User: The target is 3-hydroxyacyl-CoA dehydrogenase from Cryobacterium roopkundense.

Target sequence: MSLAAHVHHSEQEAPLWEALGMPDPAPMARNLARCAVEALAGAREPEELARWVTDAVYHRILHRALISARARAMTGRPAGRPVIGMGSVWLCEPRPGIVEASVVVHTSKRVLAVALRIEATGTRWRASVIGVL

Starting minibinder: NDKDMEELEEEIREGKAVVEHLLEAMRDMTEPKQYKNFASVYEVAKEDLAALLEEMERRKAAQ

Co-folded model of the target and the binder:
């Protein structure tokens, strides 16, 4: 299994994000997927994602992380230090300023898929959907 | 366990939203490789949601 992330862009066209003068969204998709998985495991403060996501996404991640922390406290277990391997990144641009992404994340317990929607907000990207499967 | 029930309800709500999102996103995907990848993610999301719904039914039957 390759530990290096593999990115799957559209093959036949110039990317729409280039025409908008936006940076390649793949590194952000990968980084947000890692950060979300780490936040849910208790290994990262959810506030570290706040500037890269919508308020709705931030509060959902915060809420999920608090539930997980409460469950760990009830069993006396500390926050995990997950060994995370980043897998493939798939991107699709259904229209200008919208990126649909899926990111494979390998953990010691299982392989996760993270679904993201990343939207242009002015001159920068923000994630408006993050689902950890 | 009431705490577990609220957590399960939240996970079901989130799972439904993710399934709906993926289905909507796939409607605009024209490249076969991209579509196939997101379709596999959608199937995983549906399987996860189905498992949560089955767990909810088990808990209701035990009450």
């Amino acid at each position: 299994m390759s530990l290096a992330a593999h990115v799957h862009h559209s093959e036949q066209e110039a990317p729409l994000w280039e025409a908008l003068g936006m940076p390649d969204p793949a590194p952000m998709a990968r980084n947000l997927a890692r950060c979300a998985v780490e936040a849910l495991a208790g290994a990262r403060e959810p506030e570290e994602l706040a500037r890269w996501v919508t308020d709705a996404v931030y509060h959902r991640i915060l809420h999920r992380a608090l539930i997980s922390a409460r469950a760990r406290a009830m069993t006396g277990r500390p926050a995990g230090r997950p060994v995370i391997g980043m897998g493939s990144v798939w991107l699709c641009e259904p229209r200008p300023g919208i990126v649909e992404a899926s990111v494979v994340v390998h953990t010691s317990k299982r392989v996760l898929a993270v679904a993201l929607r990343i939207e242009a907000t002015g001159t920068r990207w923000r994630a408006s959907v993050i689902g950890v499967l | 366990n009431d705490k577990d029930m609220e957590e399960l309800e939240e996970e079901i709500r989130e799972g439904k939203a993710v399934v709906e999102h993926l289905l909507e996103a796939m409607r605009d995907m024209t490249e076969p490789k991209q579509y196939k990848n997101f379709a596999s993610v959608y199937e995983v999301a549906k399987e996860d949601l189905a498992a949560l719904l089955e767990e909810m039914e088990r808990r209701k039957a035990a009450q």

Model: Nothing here is measured in an assay; every structure and every effect on binding is a model's prediction.

User: The binder's K33, in helix 2, only grazes the target's E11 and W90. What is your best estimate: does K33Y strengthen, weaken or preserve binding?

Model: Weakens, by this estimate. The tyrosine lies against W90, but the binder's Q34 loses that contact, and its E31 and N37 lose hydrogen bonds to the target's S10 and S102. The ring probably gains its place at its neighbours' expense.

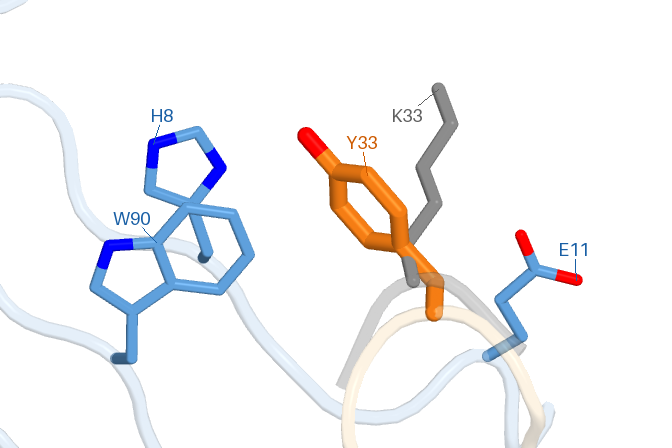
K33Y near H8, E11 and W90, with the old side chain gray, the new one orange and target residues blue. Dashes in these pictures mark polar contacts in a single prediction; the discussion ignores those that don't recur across predictions.

User: F38, in binder helix 2, rests on the target's W90, E100, A101 and S102. Tag F38W as better, worse or a tie.

Model: Worse, as predicted. Tryptophan keeps those contacts and reaches L91 and C92 too, while the binder's Q34 loses its hydrogen bond to the target's H8 backbone. The site may suit a smaller ring, though the contacts don't settle why.

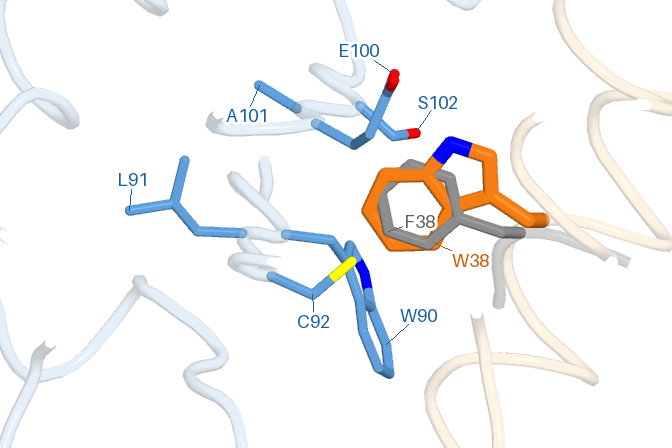
F38W with the target's W90, L91, C92 and E100 to S102.

User: The binder's Q34, in helix 2, touches the target's W90 and hydrogen-bonds to the backbone of H8, H9 and L91. Following Q34R, how does it compare with the incumbent?

Model: It is predicted to bind far worse. Arginine keeps only the L91 bond and touches C92. Despite gains elsewhere, the binder's E31 and N37 lose their hydrogen bonds to the target. A long, charged side chain probably fits poorly here.

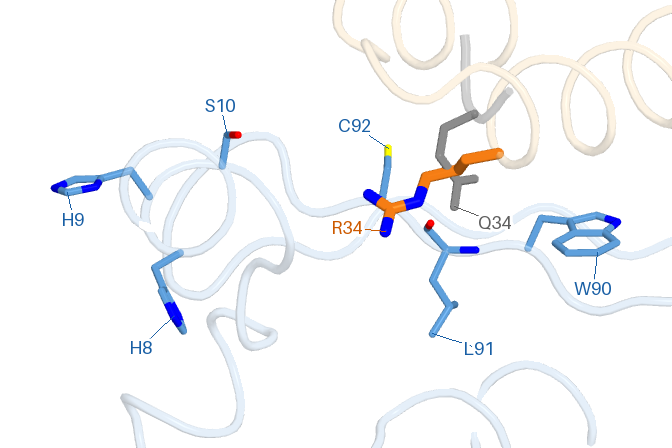
Q34R with the target's H8 to S10 and W90 to C92.

User: V41, in binder helix 2, just brushes the target's S102 and L133. Would you keep V41A or drop it?

Model: Drop it; predicted binding suffers. Alanine skims S102 and A113, and the binder's loop residues D28, M29 and E31 lose contacts, although D4 and D48 gain some. Valine's nonpolar bulk may help seat the helix on the target's strands.

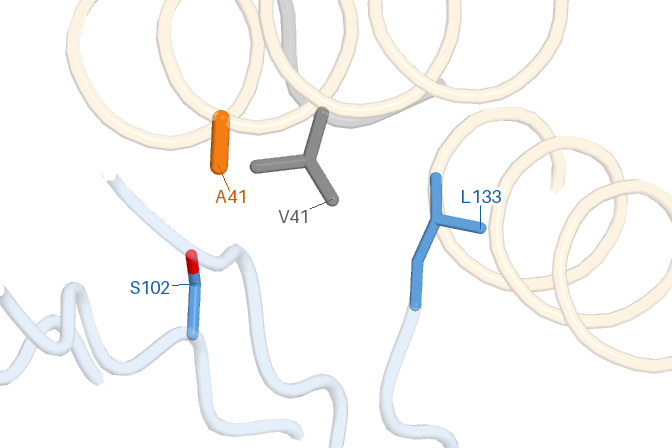
V41A with the target's S102 and L133.

User: Back to the binder's F38, on the target's W90 and E100 to S102. Would F38Y hurt binding?

Model: Yes, it's predicted to hurt badly. Tyrosine hydrogen-bonds to the A101 backbone but leaves W90, and the binder's M29 leaves the target's E100. Both replacements add size and a polar group, so the site seems to prefer phenylalanine's plain ring.

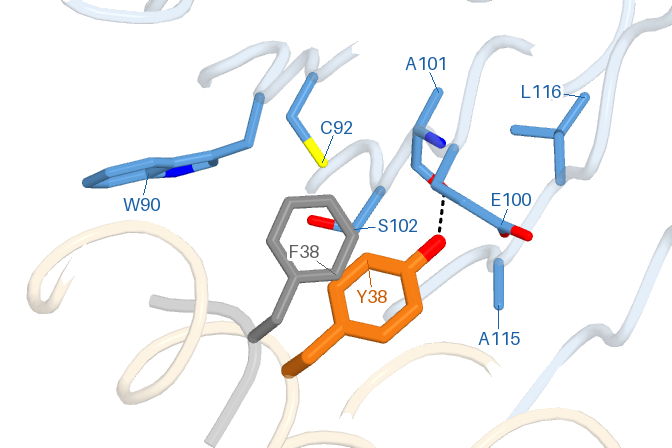
F38Y with target residues including W90, E100, A101 and S102.

User: A17, in binder helix 1, has no lasting contact with the target. Suppose A17R were present. Would this be a poorer binder?

Model: No, a better one by prediction, so A17R joins the incumbent. The arginine lies against the target's R60, while the binder's F38 loses touch with the target's W90. Arginines can stack despite their like charges, but these contacts don't clearly explain the gain.

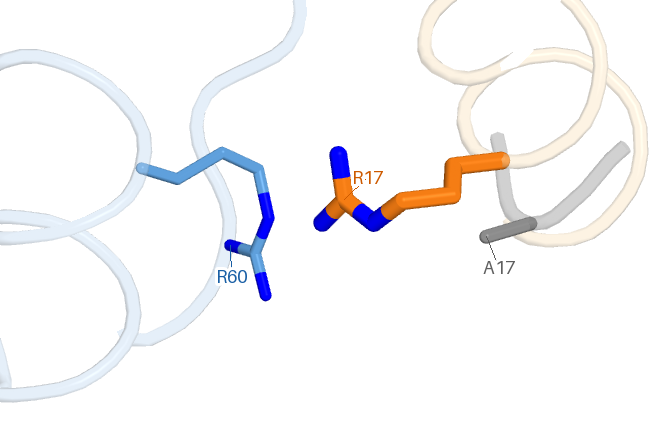
A17R with the target's R60.

User: D2, at the start of binder helix 1, grazes the target's R77. Do you estimate that D2S strengthens, weakens or preserves binding?

Model: Preserves it, by this estimate, and the incumbent stays. Serine makes only glancing contact with the target's T75, suggesting that this tip contributes little.

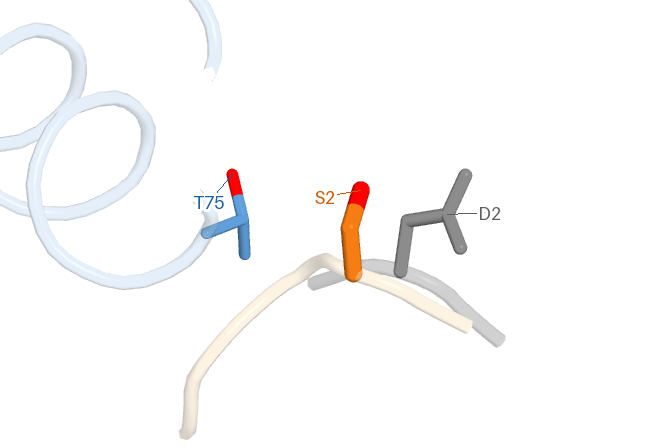
D2S with the target's T75.

User: The binder's E54, in helix 2, makes no consistent target contact. Is E54A better, worse or a tie?

Model: A predicted tie, so it isn't adopted. Alanine doesn't engage the target either, which probably explains why losing the charge matters so little.

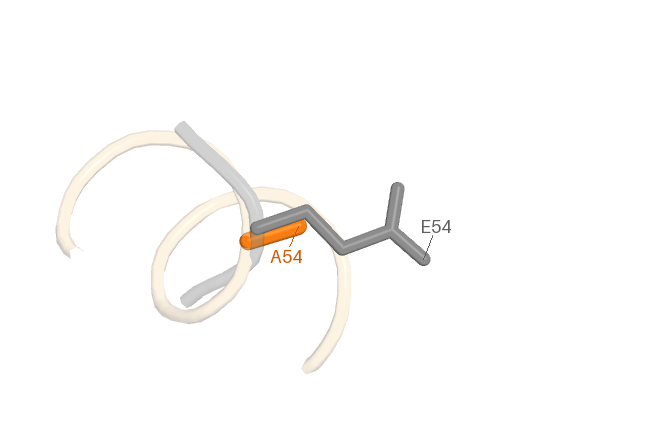
E54A, with no target residue close enough to draw.

User: The binder's Q34 still bonds to the target's backbone at H8, H9 and L91, and now touches both W90 and C92. Following Q34A, how does it compare with the incumbent?

Model: It is expected to bind comparably, and Q34 stays. Alanine keeps only the C92 contact, while the binder's D2 gains a salt bridge to the target's R77. Glutamine's hydrogen bonds look dispensable, so arginine's earlier penalty more likely reflects its bulk or charge.

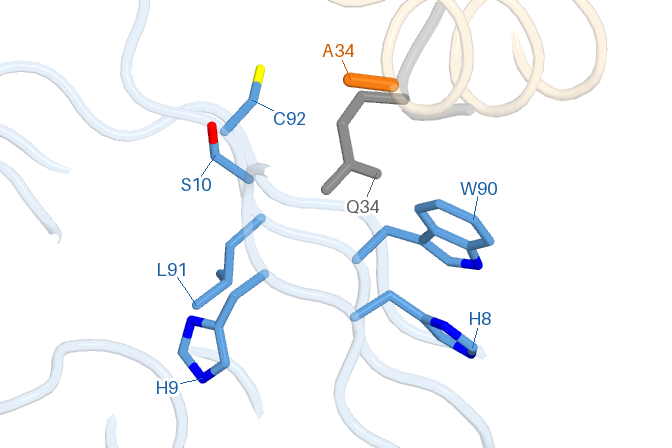
Q34A with the target's H8 to S10 and W90 to C92.

User: E14, in binder helix 1, lies against the target's R64 and forms a salt bridge with it. Keep E14K or drop it?

Model: Drop it; predicted binding suffers severely. The variant has no reliable placement on the target, so its contacts are unknown. Lysine probably turns attraction into repulsion near the target's R60 and R64.

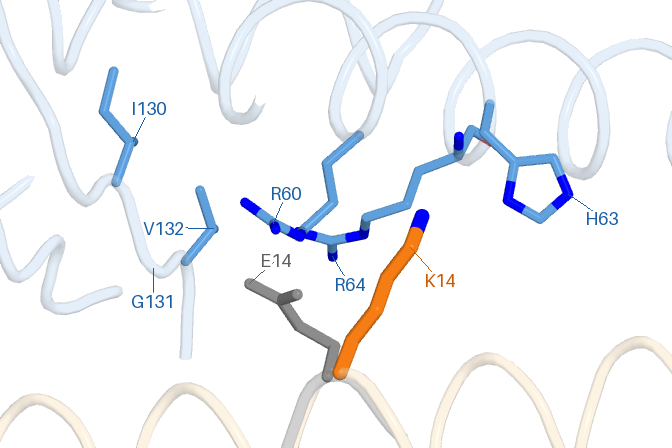
E14K laid onto the earlier design's pose, with target residues including R60, H63 and R64.

User: The binder's V41 now lightly touches the target's S102, A113 and L133. Would V41E hurt binding?

Model: Yes, it's predicted to hurt greatly, and no trustworthy arrangement of the complex emerges. Glutamate would probably bury a charge against a largely nonpolar surface. Together with the alanine result, this suggests a need for some uncharged bulk.

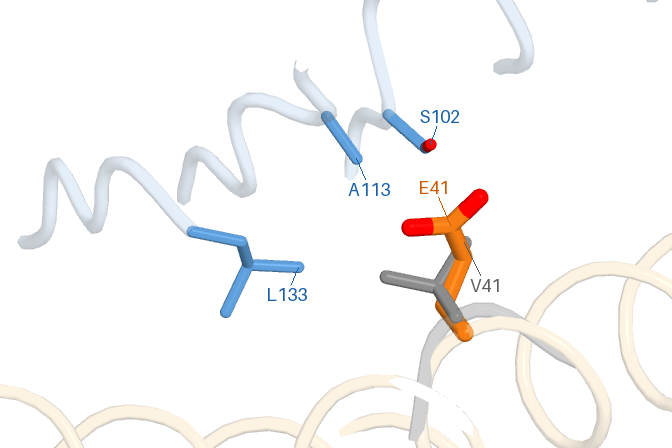
V41E laid onto the earlier design's pose, with the target's S102, A113 and L133.

User: H21, in binder helix 1, hydrogen-bonds to the target's E100 and rests against R117 and V129. With H21E, would this be a poorer binder?

Model: Yes, a far poorer one by prediction, with its position on the target left uncertain. Histidine can donate a hydrogen bond to E100, whereas glutamate would likely repel it, even with R117 nearby.

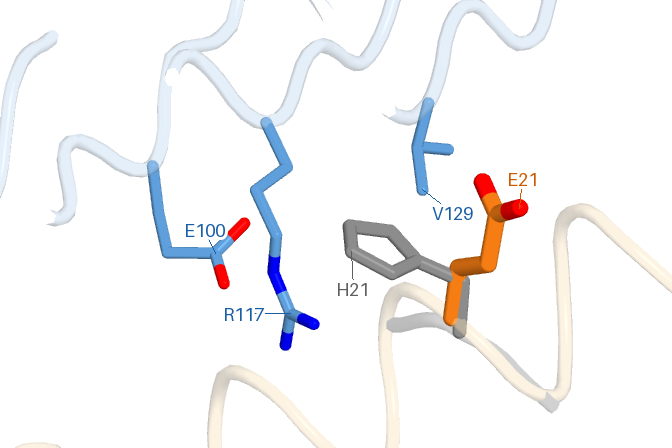
H21E laid onto the earlier design's pose, with the target's E100, R117 and V129.

User: N37, in binder helix 2, now both touches and hydrogen-bonds to the target's W90. Does N37L strengthen, weaken or preserve binding, in your estimate?

Model: Weakens it sharply, by this estimate, and the variant can't be docked with confidence. Leucine is close to asparagine in size, but its side chain cannot hydrogen-bond, so polarity or exact shape probably matters here.

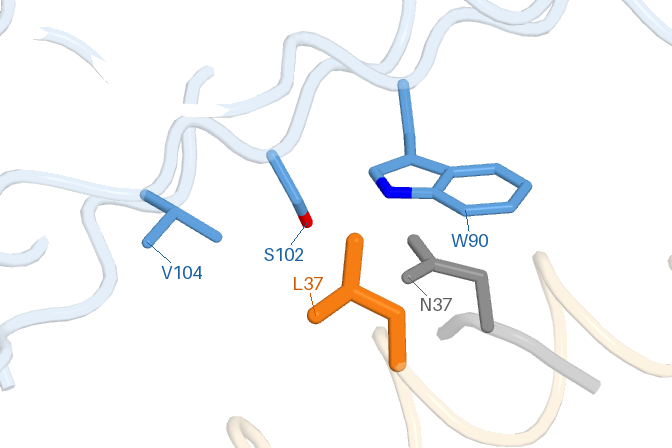
N37L with the target's W90, S102 and V104.

User: D4, early in binder helix 1, sits against the target's A71. Tag D4L as better, worse or a tie.

Model: A tie, as predicted, leaving the incumbent unchanged. Leucine touches the target's M74 and T75 as well as A71. Extra nonpolar contact seems to buy little at this edge.

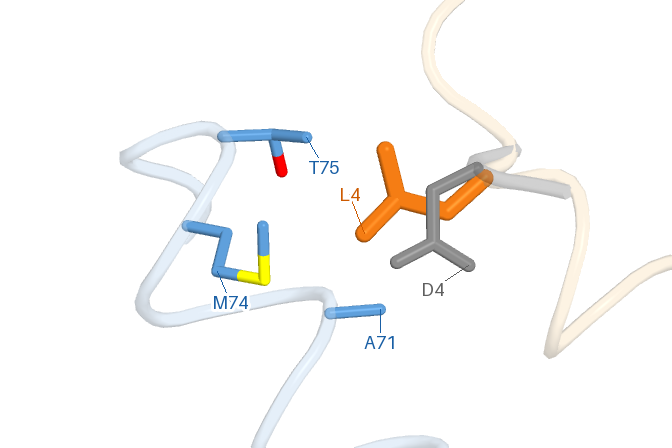
D4L with the target's A71, M74 and T75.

User: E6, in binder helix 1, touches the target's I67 and forms a salt bridge with R70. Following E6D, how does binding compare with the incumbent's?

Model: It is predicted to be comparable, so E6 remains. The shorter aspartate loses the bridge and only skims I67. That ion pair is probably exposed to water and worth little.

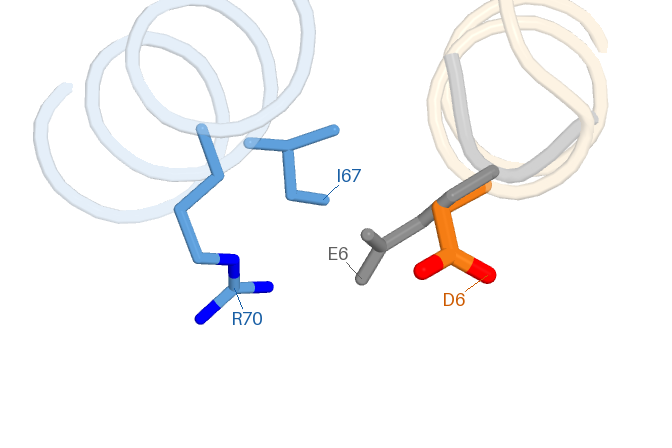
E6D with the target's I67 and R70.

User: Next to it, the binder's E7 lies against the target's I67 and A71. Would you keep E7N or drop it?

Model: Drop it; predicted binding falls steeply. Asparagine retains I67 but not A71. Despite some new contacts elsewhere, the binder's E6 loses the target's I67 and R70, and its E10 loses the target's R64. Glutamate's reach, charge or greater helix preference may hold this stretch in place.

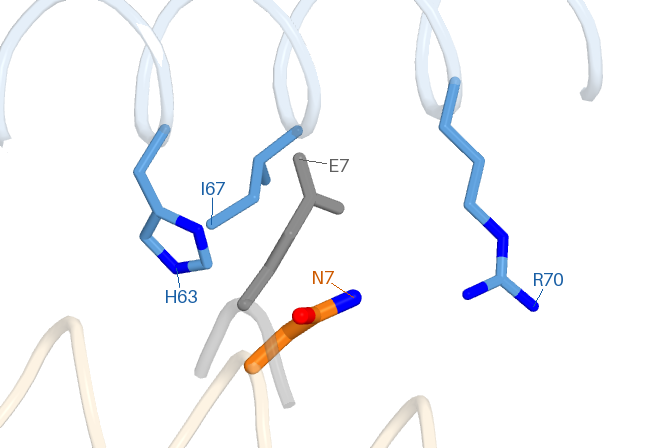
E7N with the target's H63, I67 and R70, the old binder laid onto the new pose.

User: D48, in binder helix 2, makes faint contact with the target's R110 and L133. Would D48N hurt binding?

Model: No, it's predicted to help a great deal, and it joins A17R in the incumbent. Asparagine rests on L133 and hydrogen-bonds to the backbone of V111 and L133. The pose shifts: the binder's L22 reaches the target's A115, and its F38 reaches W90 and L91, while its D28, M29 and E31 give up contacts. An amide can donate hydrogen bonds to backbone carbonyls, which a charged aspartate cannot, and that probably anchors the helix.

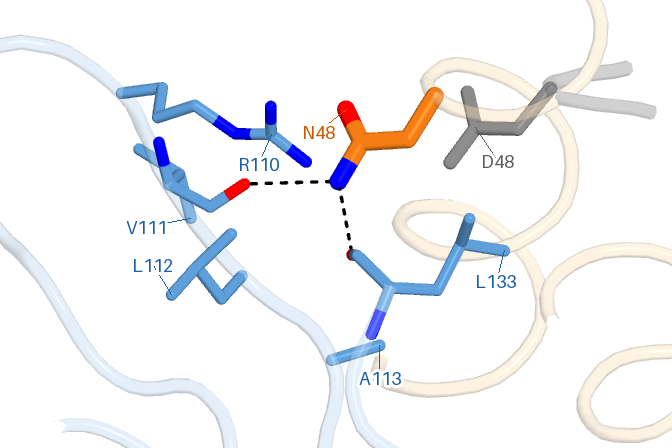
D48N with the target's R110 to A113 and L133.

User: A25, in binder helix 1, touches the target's E100. Suppose A25V were present. Would this be a poorer binder?

Model: No, it's expected to be about as good, so alanine stays. Valine also touches E100, while the binder's E14 loses its close contact with the target's R60. The site seems to tolerate the extra bulk without rewarding it.

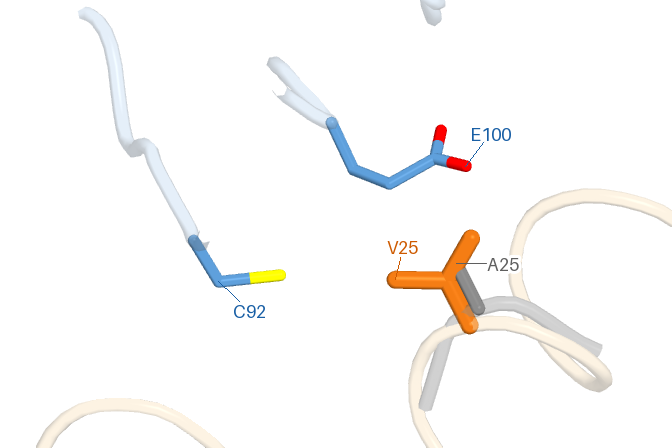
A25V with the target's C92 and E100.

User: Which design is best overall, and what does this target want?

Model: The best is A17R/D48N, predicted to bind far better than the start, with a confidently modelled interface.

Final sequence: NDKDMEELEEEIREGKRVVEHLLEAMRDMTEPKQYKNFASVYEVAKENLAALLEEMERRKAAQ

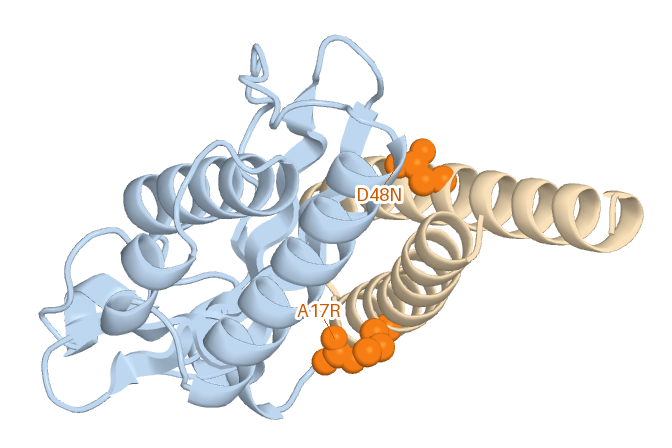
The whole final complex, with the target pale blue, the binder pale orange and side chains that differ from the start as orange spheres.

Along binder helix 1, the predictions favor glutamate at 7, against the target's I67, S68 and A71, and at 14, which now forms its salt bridge with the target's R60. They favor arginine over alanine at 17, for unclear reasons, and histidine at 21 to bond with the target's E100.

Along helix 2, which faces the target's strands, they favor polar asparagine at 37 beside W90, phenylalanine at 38 between W90 and S102, and nonpolar valine at 41 over S102 to V104 and A113. At 48 they strongly favor a neutral amide that can bond to the backbone of V111 and L133.

The edits tried at binder positions 2, 4, 6, 25 and 54 make little predicted difference, as does alanine at 34. The predictions argue against positive charge at 14, negative charge at 21, 41 or 48, shorter side chains at 7 or 41, leucine at 37, tyrosine at 33, arginine at 34 and larger rings at 38, even when the new side chain adds contacts.